Mutating a nanobody against an ArsR family regulator

An isoleucine on one of the target's helices stands out at this site, with several of the starting nanobody's side chains gathered around it. The target is an ArsR family transcriptional regulator from the FCB group of bacteria, and the sequence may be just one domain of it. All structures and outcomes here are computed, and none has been confirmed by experiment.

Target sequence: MNNSIIEEYKLHANLMKALSHTTRLFIVNELAITPRCVNDLTKMVDVDISTMSKHLSILKNADIVCGKKQGNKIYYELKMKCVLDFFNCANKIIKTK

Starting nanobody: QVQLQESGGGTVQPGGSLKLSCSAAPELIRSAYAMGWFRQAPGQEREFVAGIYRKNGDTYYADSVKGRFTISRDNAMNAVYLQMNSVKAEDTAVYYCAAVLLSGDGGFPVPKFYWGQGTQVTVSS

Modelled complex:
């Protein structure tokens, strides 16, 4: 097995780690609705700005979201929209309790 | 059967006011996680204008309309409104009412959009 195959699993593992947090899953869903700035997301989750910025950095470093400057704010948007397809696929298997 | 229907579009002068209405099916407005307005100008992507969340009634606005537009909801009338004040030429677009449901039958909540057909707003002198 060559090193490029093993490194593909590191990328997938980092992606899954980025999604493995209740707040970050909420952020993904909100950004699927519309782009949001940090202040709006902070209001929705009721955390401080530094905590929200850390969550967004984790999602950005995993290429799940991207940020764009608009005036003096950074708006985040969902880059990896196919994450929603994964959630939909998982939901077809997961039963309602 | 129509689940969302916009009305109130038309021509308005710069600096003027216009009120858009969105009539929603009762089951849709009762179930929606959020309702809101998007707009699309020719050759551009559909963009968020304003939203109202069902649970807390919290409202959110695009920066380009903050302080000029107001979203409101009337549950008795099954309606959502967009009051547009101090309109500008850049507000010219087709305005779409939207409802967002979180589908997730016990699993991951995933947004699902319902859209109206749109109403034209034209700002011209």
């Amino acid at each position: 097995m060559n090193n490029s195959i093993i490194e593909e699993y590191k990328l997938h593992a980092n992606l899954m780690k980025a999604l493995s947090h209740t707040t970050r899953l909420f952020i993904v869903n909100e950004l699927a609705i519309t782009p949001r700035c940090v202040n709006d997301l902070t209001k929705m989750v009721d955390v401080d700005i530094s905590t929200m910025s850390k969550h967004l950095s984790i999602l950005k470093n995993a290429d799940i979201v991207c940020g764009k400057k608009q005036g003096n704010k950074i708006y985040y948007e969902l880059k990896m929209k196919c994450v929603l397809d994964f959630f939909n696929c998982a939901n077809k298997i997961i039963k309602t309790k | 059967q129509v689940q969302l229907q916009e009305s109130g579009g038309g021509t308005v002068q710069p600096g003027g006011s216009l009120k858009l209405s969105c009539s929603a099916a009762p089951e849709l407005i009762r179930s929606a996680y959020a309702m809101g307005w998007f707009r699309q100008a020719p050759g551009q992507e559909r963009e968020f204008v304003a939203g109202i969340y069902r649970k807390n009634g919290d409202t959110y606005y695009a920066d380009s309309v903050k302080g000029r537009f107001t979203i409101s909801r009337d549950n008795a009338m099954n309606a959502v409104y967009l009051q547009m004040n101090s309109v500008k030429a850049e507000d010219t677009a087709v305005y779409y009412c939207a409802a967002v449901l979180l589908s997730g039958d016990g699993g991951f909540p995933v947004p699902k959009f319902y859209w109206g057909q749109g109403t034209q707003v034209t700002v011209s002198s």

Numbering runs sequentially along each chain, without an antibody numbering scheme, which makes that isoleucine Ile33. Each step mutates the template, the best design so far, and is compared with it.

1. Q: Is Y53F, in CDR2, a mutation I'd regret ordering? A: Probably; predicted binding gets far worse. The binder's Tyr53 hydrogen bonds to the target's Glu30 and Arg36 and rests against Glu30 and Met44. Phenylalanine keeps the ring but lacks the hydroxyl, and no reliable pose emerges, suggesting that hydrogen bonding matters here.

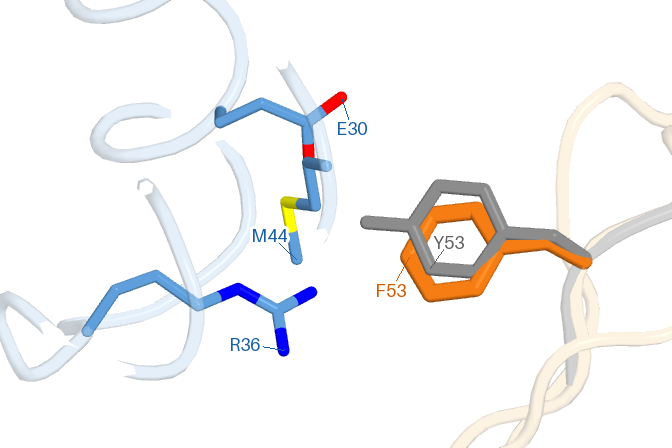
Y53F laid onto the earlier pose near Glu30, Arg36 and Met44, with the old side chain gray, the new one orange and target residues blue. Dashes in these pictures mark polar contacts in a single prediction; the discussion ignores those that don't recur across predictions.

2. Q: Does V100F, in CDR3, tend to improve or spoil binding? A: It is predicted to spoil it badly. The binder's Val100 lies against the target's Ile33, and with phenylalanine the complex cannot be modelled confidently. The ring is hydrophobic too, but may be too bulky.

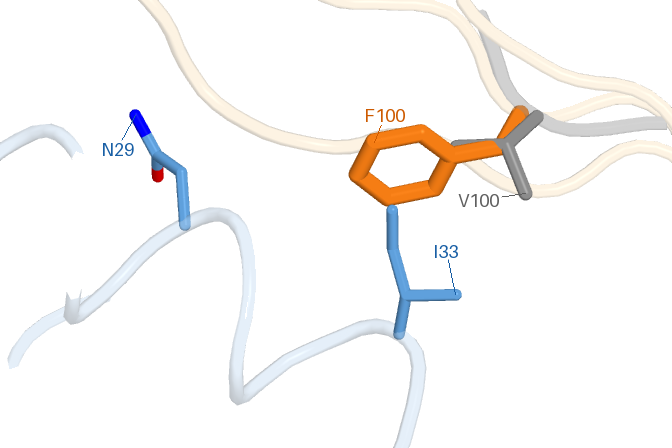
V100F with the target's Asn29 and Ile33.

3. Q: What happens to binding if F108N is introduced in CDR3? A: Predicted binding falls sharply. The binder's Phe108 covers the target's Leu25, Phe87 and Ala90, while its backbone hydrogen bonds to Asn91. The variant has no dependable pose; small, polar asparagine is probably a poor match for this oily patch.

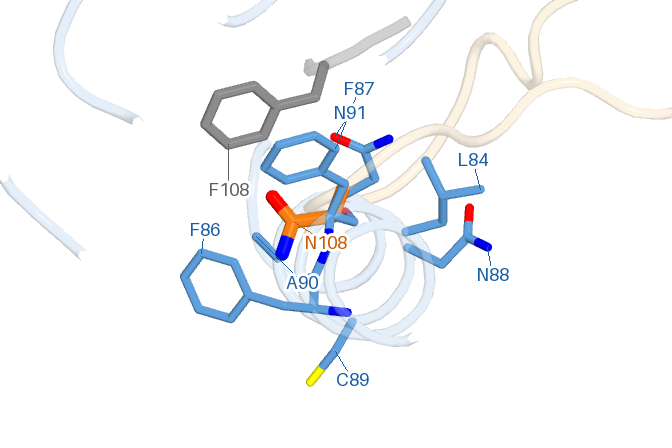
F108N laid onto the earlier pose near the target's Phe87, Ala90 and Asn91.

4. Q: In the model, does D105G in CDR3 tighten or loosen the complex? A: It tightens the modelled complex. Both aspartate and glycine only graze the target's Lys95, so the contacts do not explain the gain. Glycine may let the loop bend more comfortably. D105G joins the template.

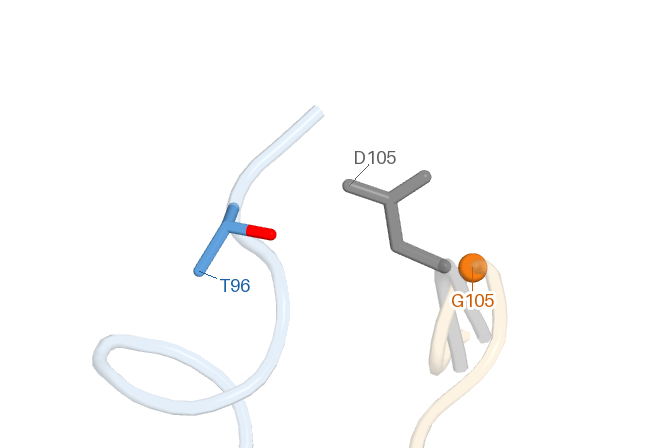
D105G with the target's Thr96.

5. Q: Does the CDR3 variant L101V bind more tightly or more loosely than the template? A: Neither; it is predicted to bind about as well. Neither leucine nor valine makes lasting contact with the target, which may be why the swap matters little, although the binder's Phe108 stops packing against the target's Asn91. The template keeps Leu101.

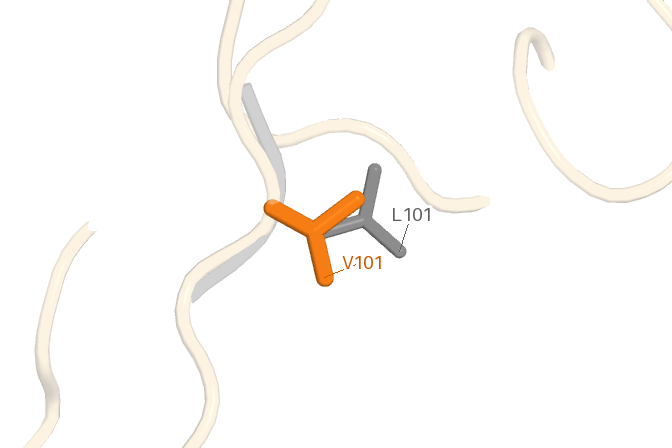
L101V, with no target residue close enough to draw.

6. Q: Would G104L, in CDR3, be worth keeping? A: No, predicted binding declines. The binder's Gly104 only brushes the target's Asn91 and Lys95. Leucine gains a backbone hydrogen bond to Lys95, and the binder's Phe108 picks up the target's Leu25. These gains do not explain the decline; perhaps the loop needs glycine's flexibility.

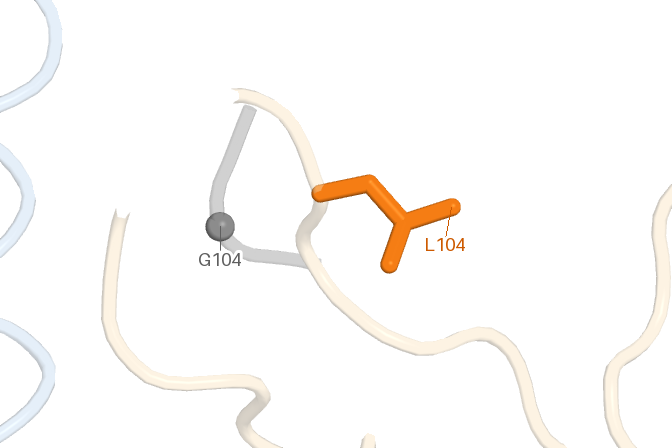
G104L with the old binder laid onto the new pose and no target residue close enough to draw.

7. Q: Would I regret ordering V100Y in CDR3? A: Probably; predicted binding is much weaker. Valine's contact with the target's Ile33 gives way to an uncertain pose. Tyrosine fares like phenylalanine despite its hydroxyl, which points to bulk as the shared problem.

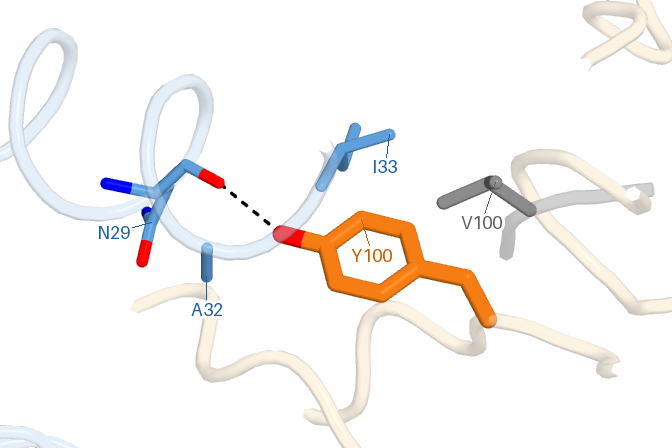
V100Y with the target's Asn29, Ala32 and Ile33.

8. Q: Does F108K, in CDR3, tend to help or harm binding? A: It harms predicted binding severely. In this template the binder's Phe108 sits on the target's Phe87, Ala90 and Asn91, while the lysine variant cannot be placed with confidence. A flexible, charged chain seems no substitute for a flat hydrophobic ring.

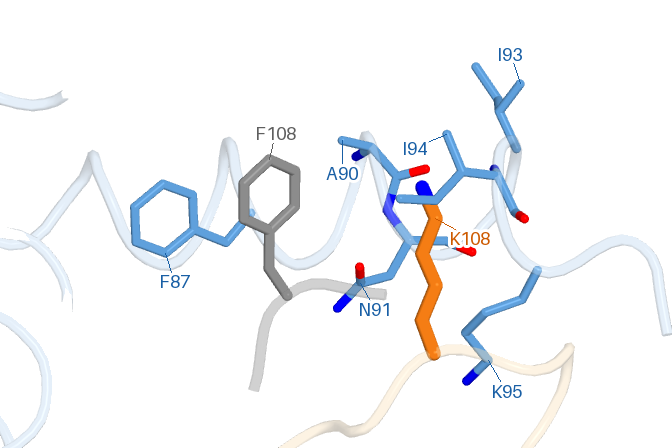
F108K laid onto the earlier pose near the target's Phe87, Ala90, Asn91 and Ile94.

9. Q: Suppose V100L is introduced in CDR3; what happens to binding? A: Predicted binding drops steeply. Leucine is only one carbon larger than valine, yet no trustworthy pose replaces the fit against the target's Ile33. The position appears to need valine's compact size, or its branching close to the backbone.

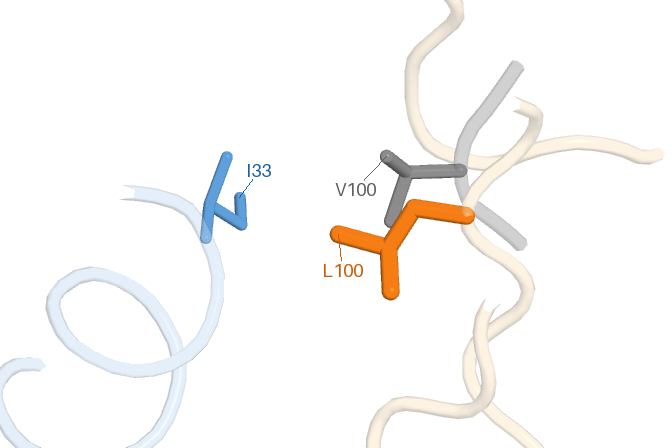
V100L with the target's Ile33.

10. Q: Does Y60L, in CDR2, tighten or loosen the modelled complex? A: It loosens it greatly. The binder's Tyr60 spreads across the target's Asp40, Lys43 and Met44, whereas leucine touches only Arg36. The shorter side chain apparently cannot span the surface that the ring covers.

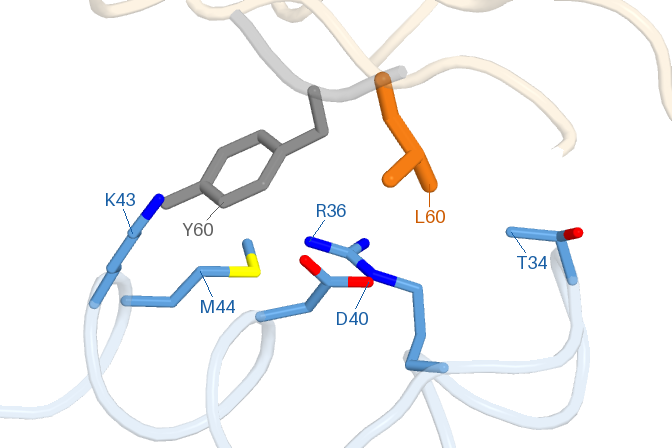
Y60L with the target's Arg36, Asp40, Lys43 and Met44.

11. Q: Does the CDR2 variant Y60M bind more tightly or more loosely than the template? A: Far more loosely, by prediction. Methionine reaches the target's Asp40 and Met44 but misses Lys43, and the binder's Tyr53 no longer packs against the target's Glu30. Reach alone seems insufficient; tyrosine's rigid ring may also help seat the rest of CDR2.

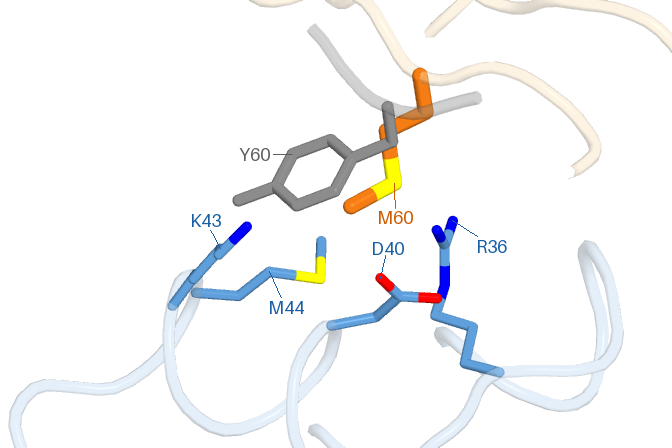
Y60M with the target's Arg36, Asp40, Lys43 and Met44.

12. Q: If F113Y were adopted in CDR3, would it be worth keeping? A: No, predicted binding declines heavily. The binder's Phe113 leans on the target's Ile33, and adding a hydroxyl leaves the pose unresolved. That polar group may be crowded, or buried without a partner.

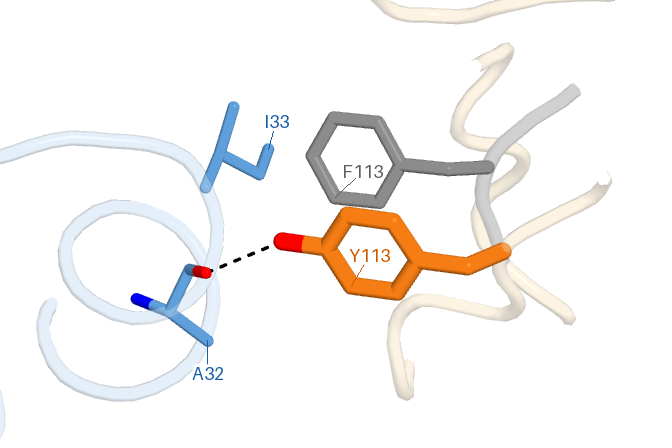
F113Y with the target's Ala32 and Ile33.

13. Q: Is Y53D, in CDR2, an order I'd regret? A: Probably; predicted binding is far poorer. No convincing pose remains to replace tyrosine's hydrogen bonds to the target's Glu30 and Arg36. Aspartate is short, cannot normally donate a hydrogen bond from its side chain, and would bring negative charge toward Glu30.

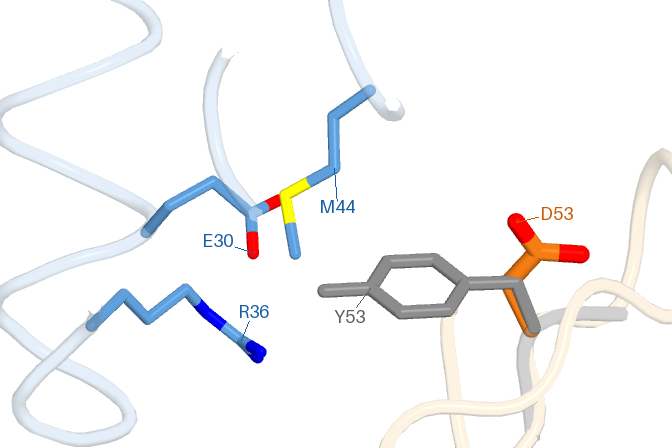
Y53D laid onto the earlier pose near the target's Glu30, Arg36 and Met44.

14. Q: Does P111Y, in CDR3, tend to improve or spoil binding? A: It tends to spoil predicted binding. Tyrosine keeps proline's contacts with the target's Asn29 and Ile33, and adds packing and a hydrogen bond to Glu30. Elsewhere, the binder's Tyr33 loses the target's Ile33, and the binder's Phe108 trades Asn91 for Leu25. The larger ring may disturb its neighbours more than its new contacts repay.

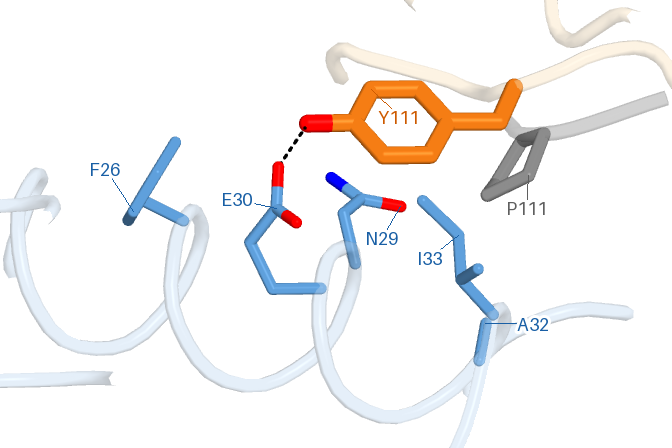
P111Y with the target's Asn29, Glu30 and Ile33.

15. Q: What happens to binding with A34M in CDR1? A: Predicted binding increases. The binder's Ala34 has no persistent contact with the target, but methionine reaches the target's Ile33. Its long, flexible, nonpolar chain plausibly fills spare room there. A34M joins D105G in the template.

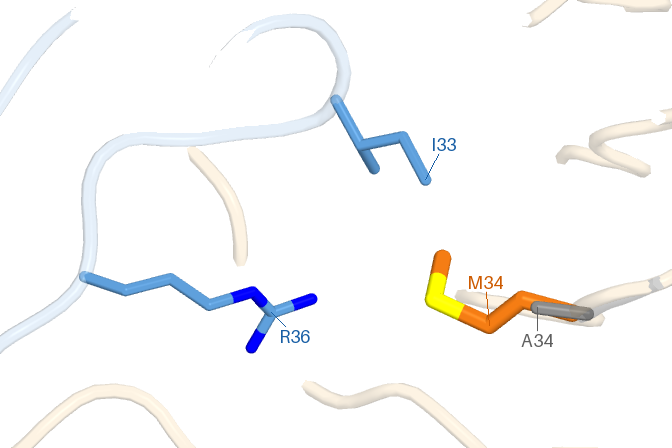
A34M with the target's Ile33 and Arg36.

16. Q: In the model, does P109L in CDR3 tighten or loosen the complex? A: It tightens the modelled complex. Leucine keeps proline's backbone hydrogen bond to the target's Asn29, while the binder's Pro111 loses contact with the target's Ala32. No new contact accounts for the gain, though removing proline's constraint may relax the loop. P109L is carried forward.

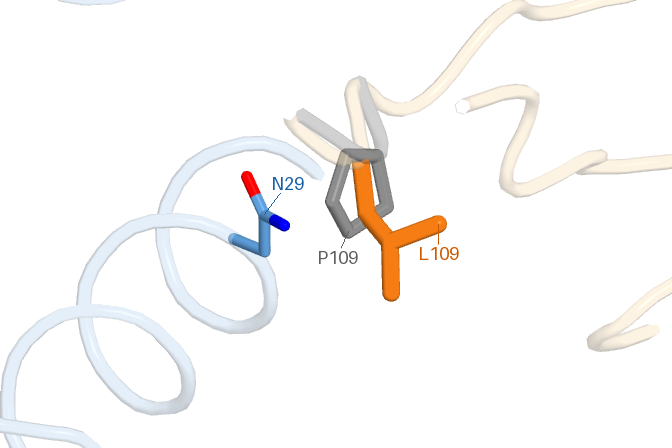
P109L with the target's Asn29.

17. Q: Does the CDR2 variant Y53W bind more tightly or more loosely than the template? A: Neither; predicted binding is about the same. Tryptophan keeps the hydrogen bond to the target's Glu30, loses the one to Arg36, and packs against Ile33, Thr34 and Arg36 instead of Glu30 and Met44. The binder's Tyr60 leaves Met44 for Thr34 and Arg36 and hydrogen bonds to Asp40. The binder's Asp63 loses its salt bridge to the target's Lys73, and Pro111 loses the target's Ile33. Unlike phenylalanine and aspartate, tryptophan offers both a ring and a hydrogen bond donor, which may explain the tolerance. The template keeps Tyr53.

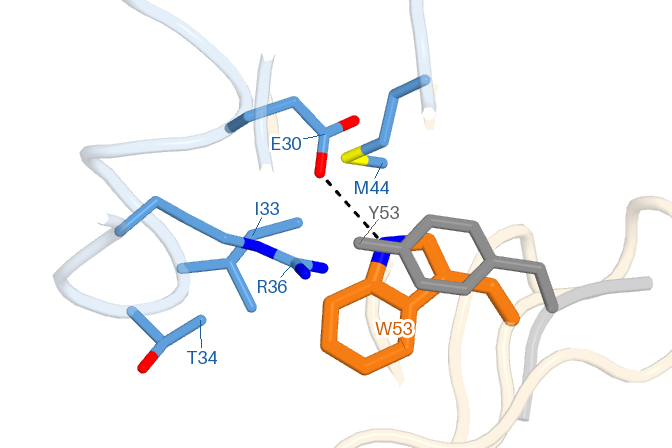
Y53W with the target's Glu30, Ile33, Thr34, Arg36 and Met44.

18. Q: Would F108N, in CDR3 of the present template, be worth keeping? A: No, predicted binding declines sharply. The binder's Phe108 now covers the target's Phe87, Ala90 and Ile94, with its backbone bonded to Asn91, whereas asparagine merely skims Asn88. The binder's Val110 also loses the target's Phe87, and Pro111 exchanges Asn29 for Ala32. The ring seems to anchor this whole stretch of loop.

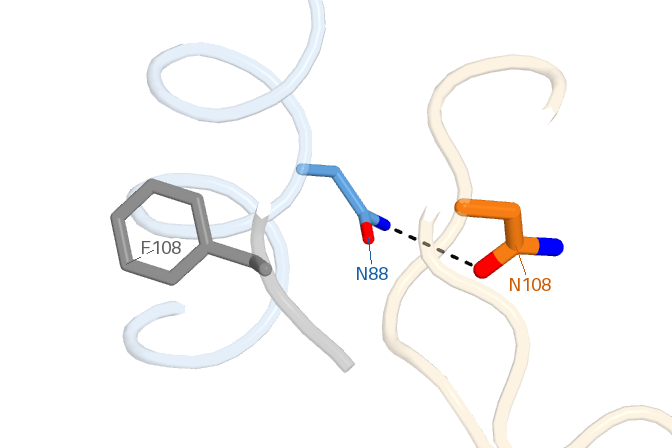
F108N near the target's Asn88, with the old binder laid onto the new pose.

19. Q: Would I regret ordering F108W in CDR3? A: Probably; predicted binding gets worse. Tryptophan keeps the target's Phe87 and Ala90 and the backbone hydrogen bond to Asn91, but swaps Ile94 for Phe86. It costs less than asparagine or lysine, suggesting that the patch prefers an aromatic ring and fits phenylalanine more closely.

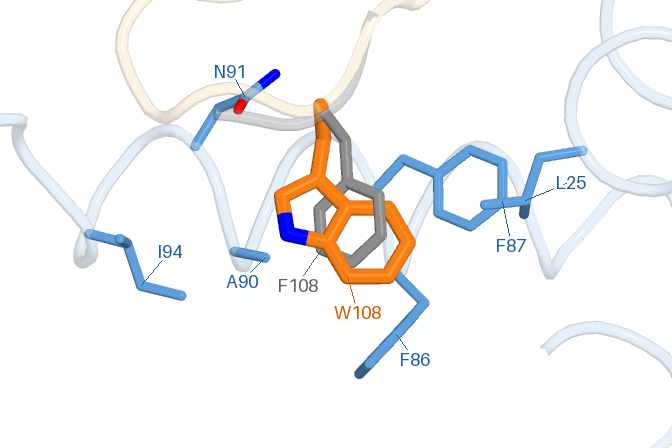
F108W with the target's Phe86, Phe87, Ala90, Asn91 and Ile94.

The best design carries A34M, D105G and P109L. It has a confidently modelled interface and is predicted to bind far better than the starting nanobody.

Final sequence: QVQLQESGGGTVQPGGSLKLSCSAAPELIRSAYMMGWFRQAPGQEREFVAGIYRKNGDTYYADSVKGRFTISRDNAMNAVYLQMNSVKAEDTAVYYCAAVLLSGGGGFLVPKFYWGQGTQVTVSS

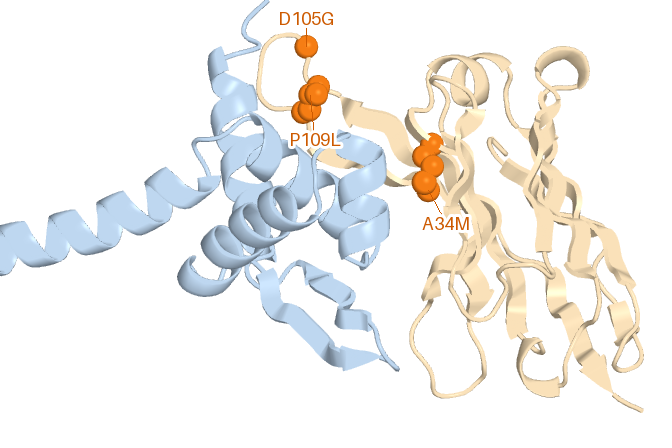
The final complex, with the target pale blue, the binder pale orange and side chains that differ from the start as orange spheres.

The predictions favor a close, largely nonpolar fit around the target's Ile33, supplied by the binder's Tyr33, Met34, Val100, Pro111 and Phe113. Lengthening position 34 to methionine helps, but larger residues at 100 or 111 and a hydroxyl at 113 are best avoided. The target's Phe87, Ala90 and Ile94 call for phenylalanine at binder position 108, with tryptophan second best and the polar replacements far behind.

On the site's polar side, the predictions favor an aromatic hydrogen bond donor at binder position 53, tyrosine or tryptophan, facing the target's Glu30. They prefer tyrosine to leucine or methionine at binder position 60, over the target's Asp40 and Met44. The framework's Phe48 meets the target's Thr34, and its Asp63 meets Lys73 and Tyr75, though neither is tested by mutation. Within CDR3, the predictions favor glycine at 104 and 105 and leucine at 109, perhaps because they let the loop settle against the target.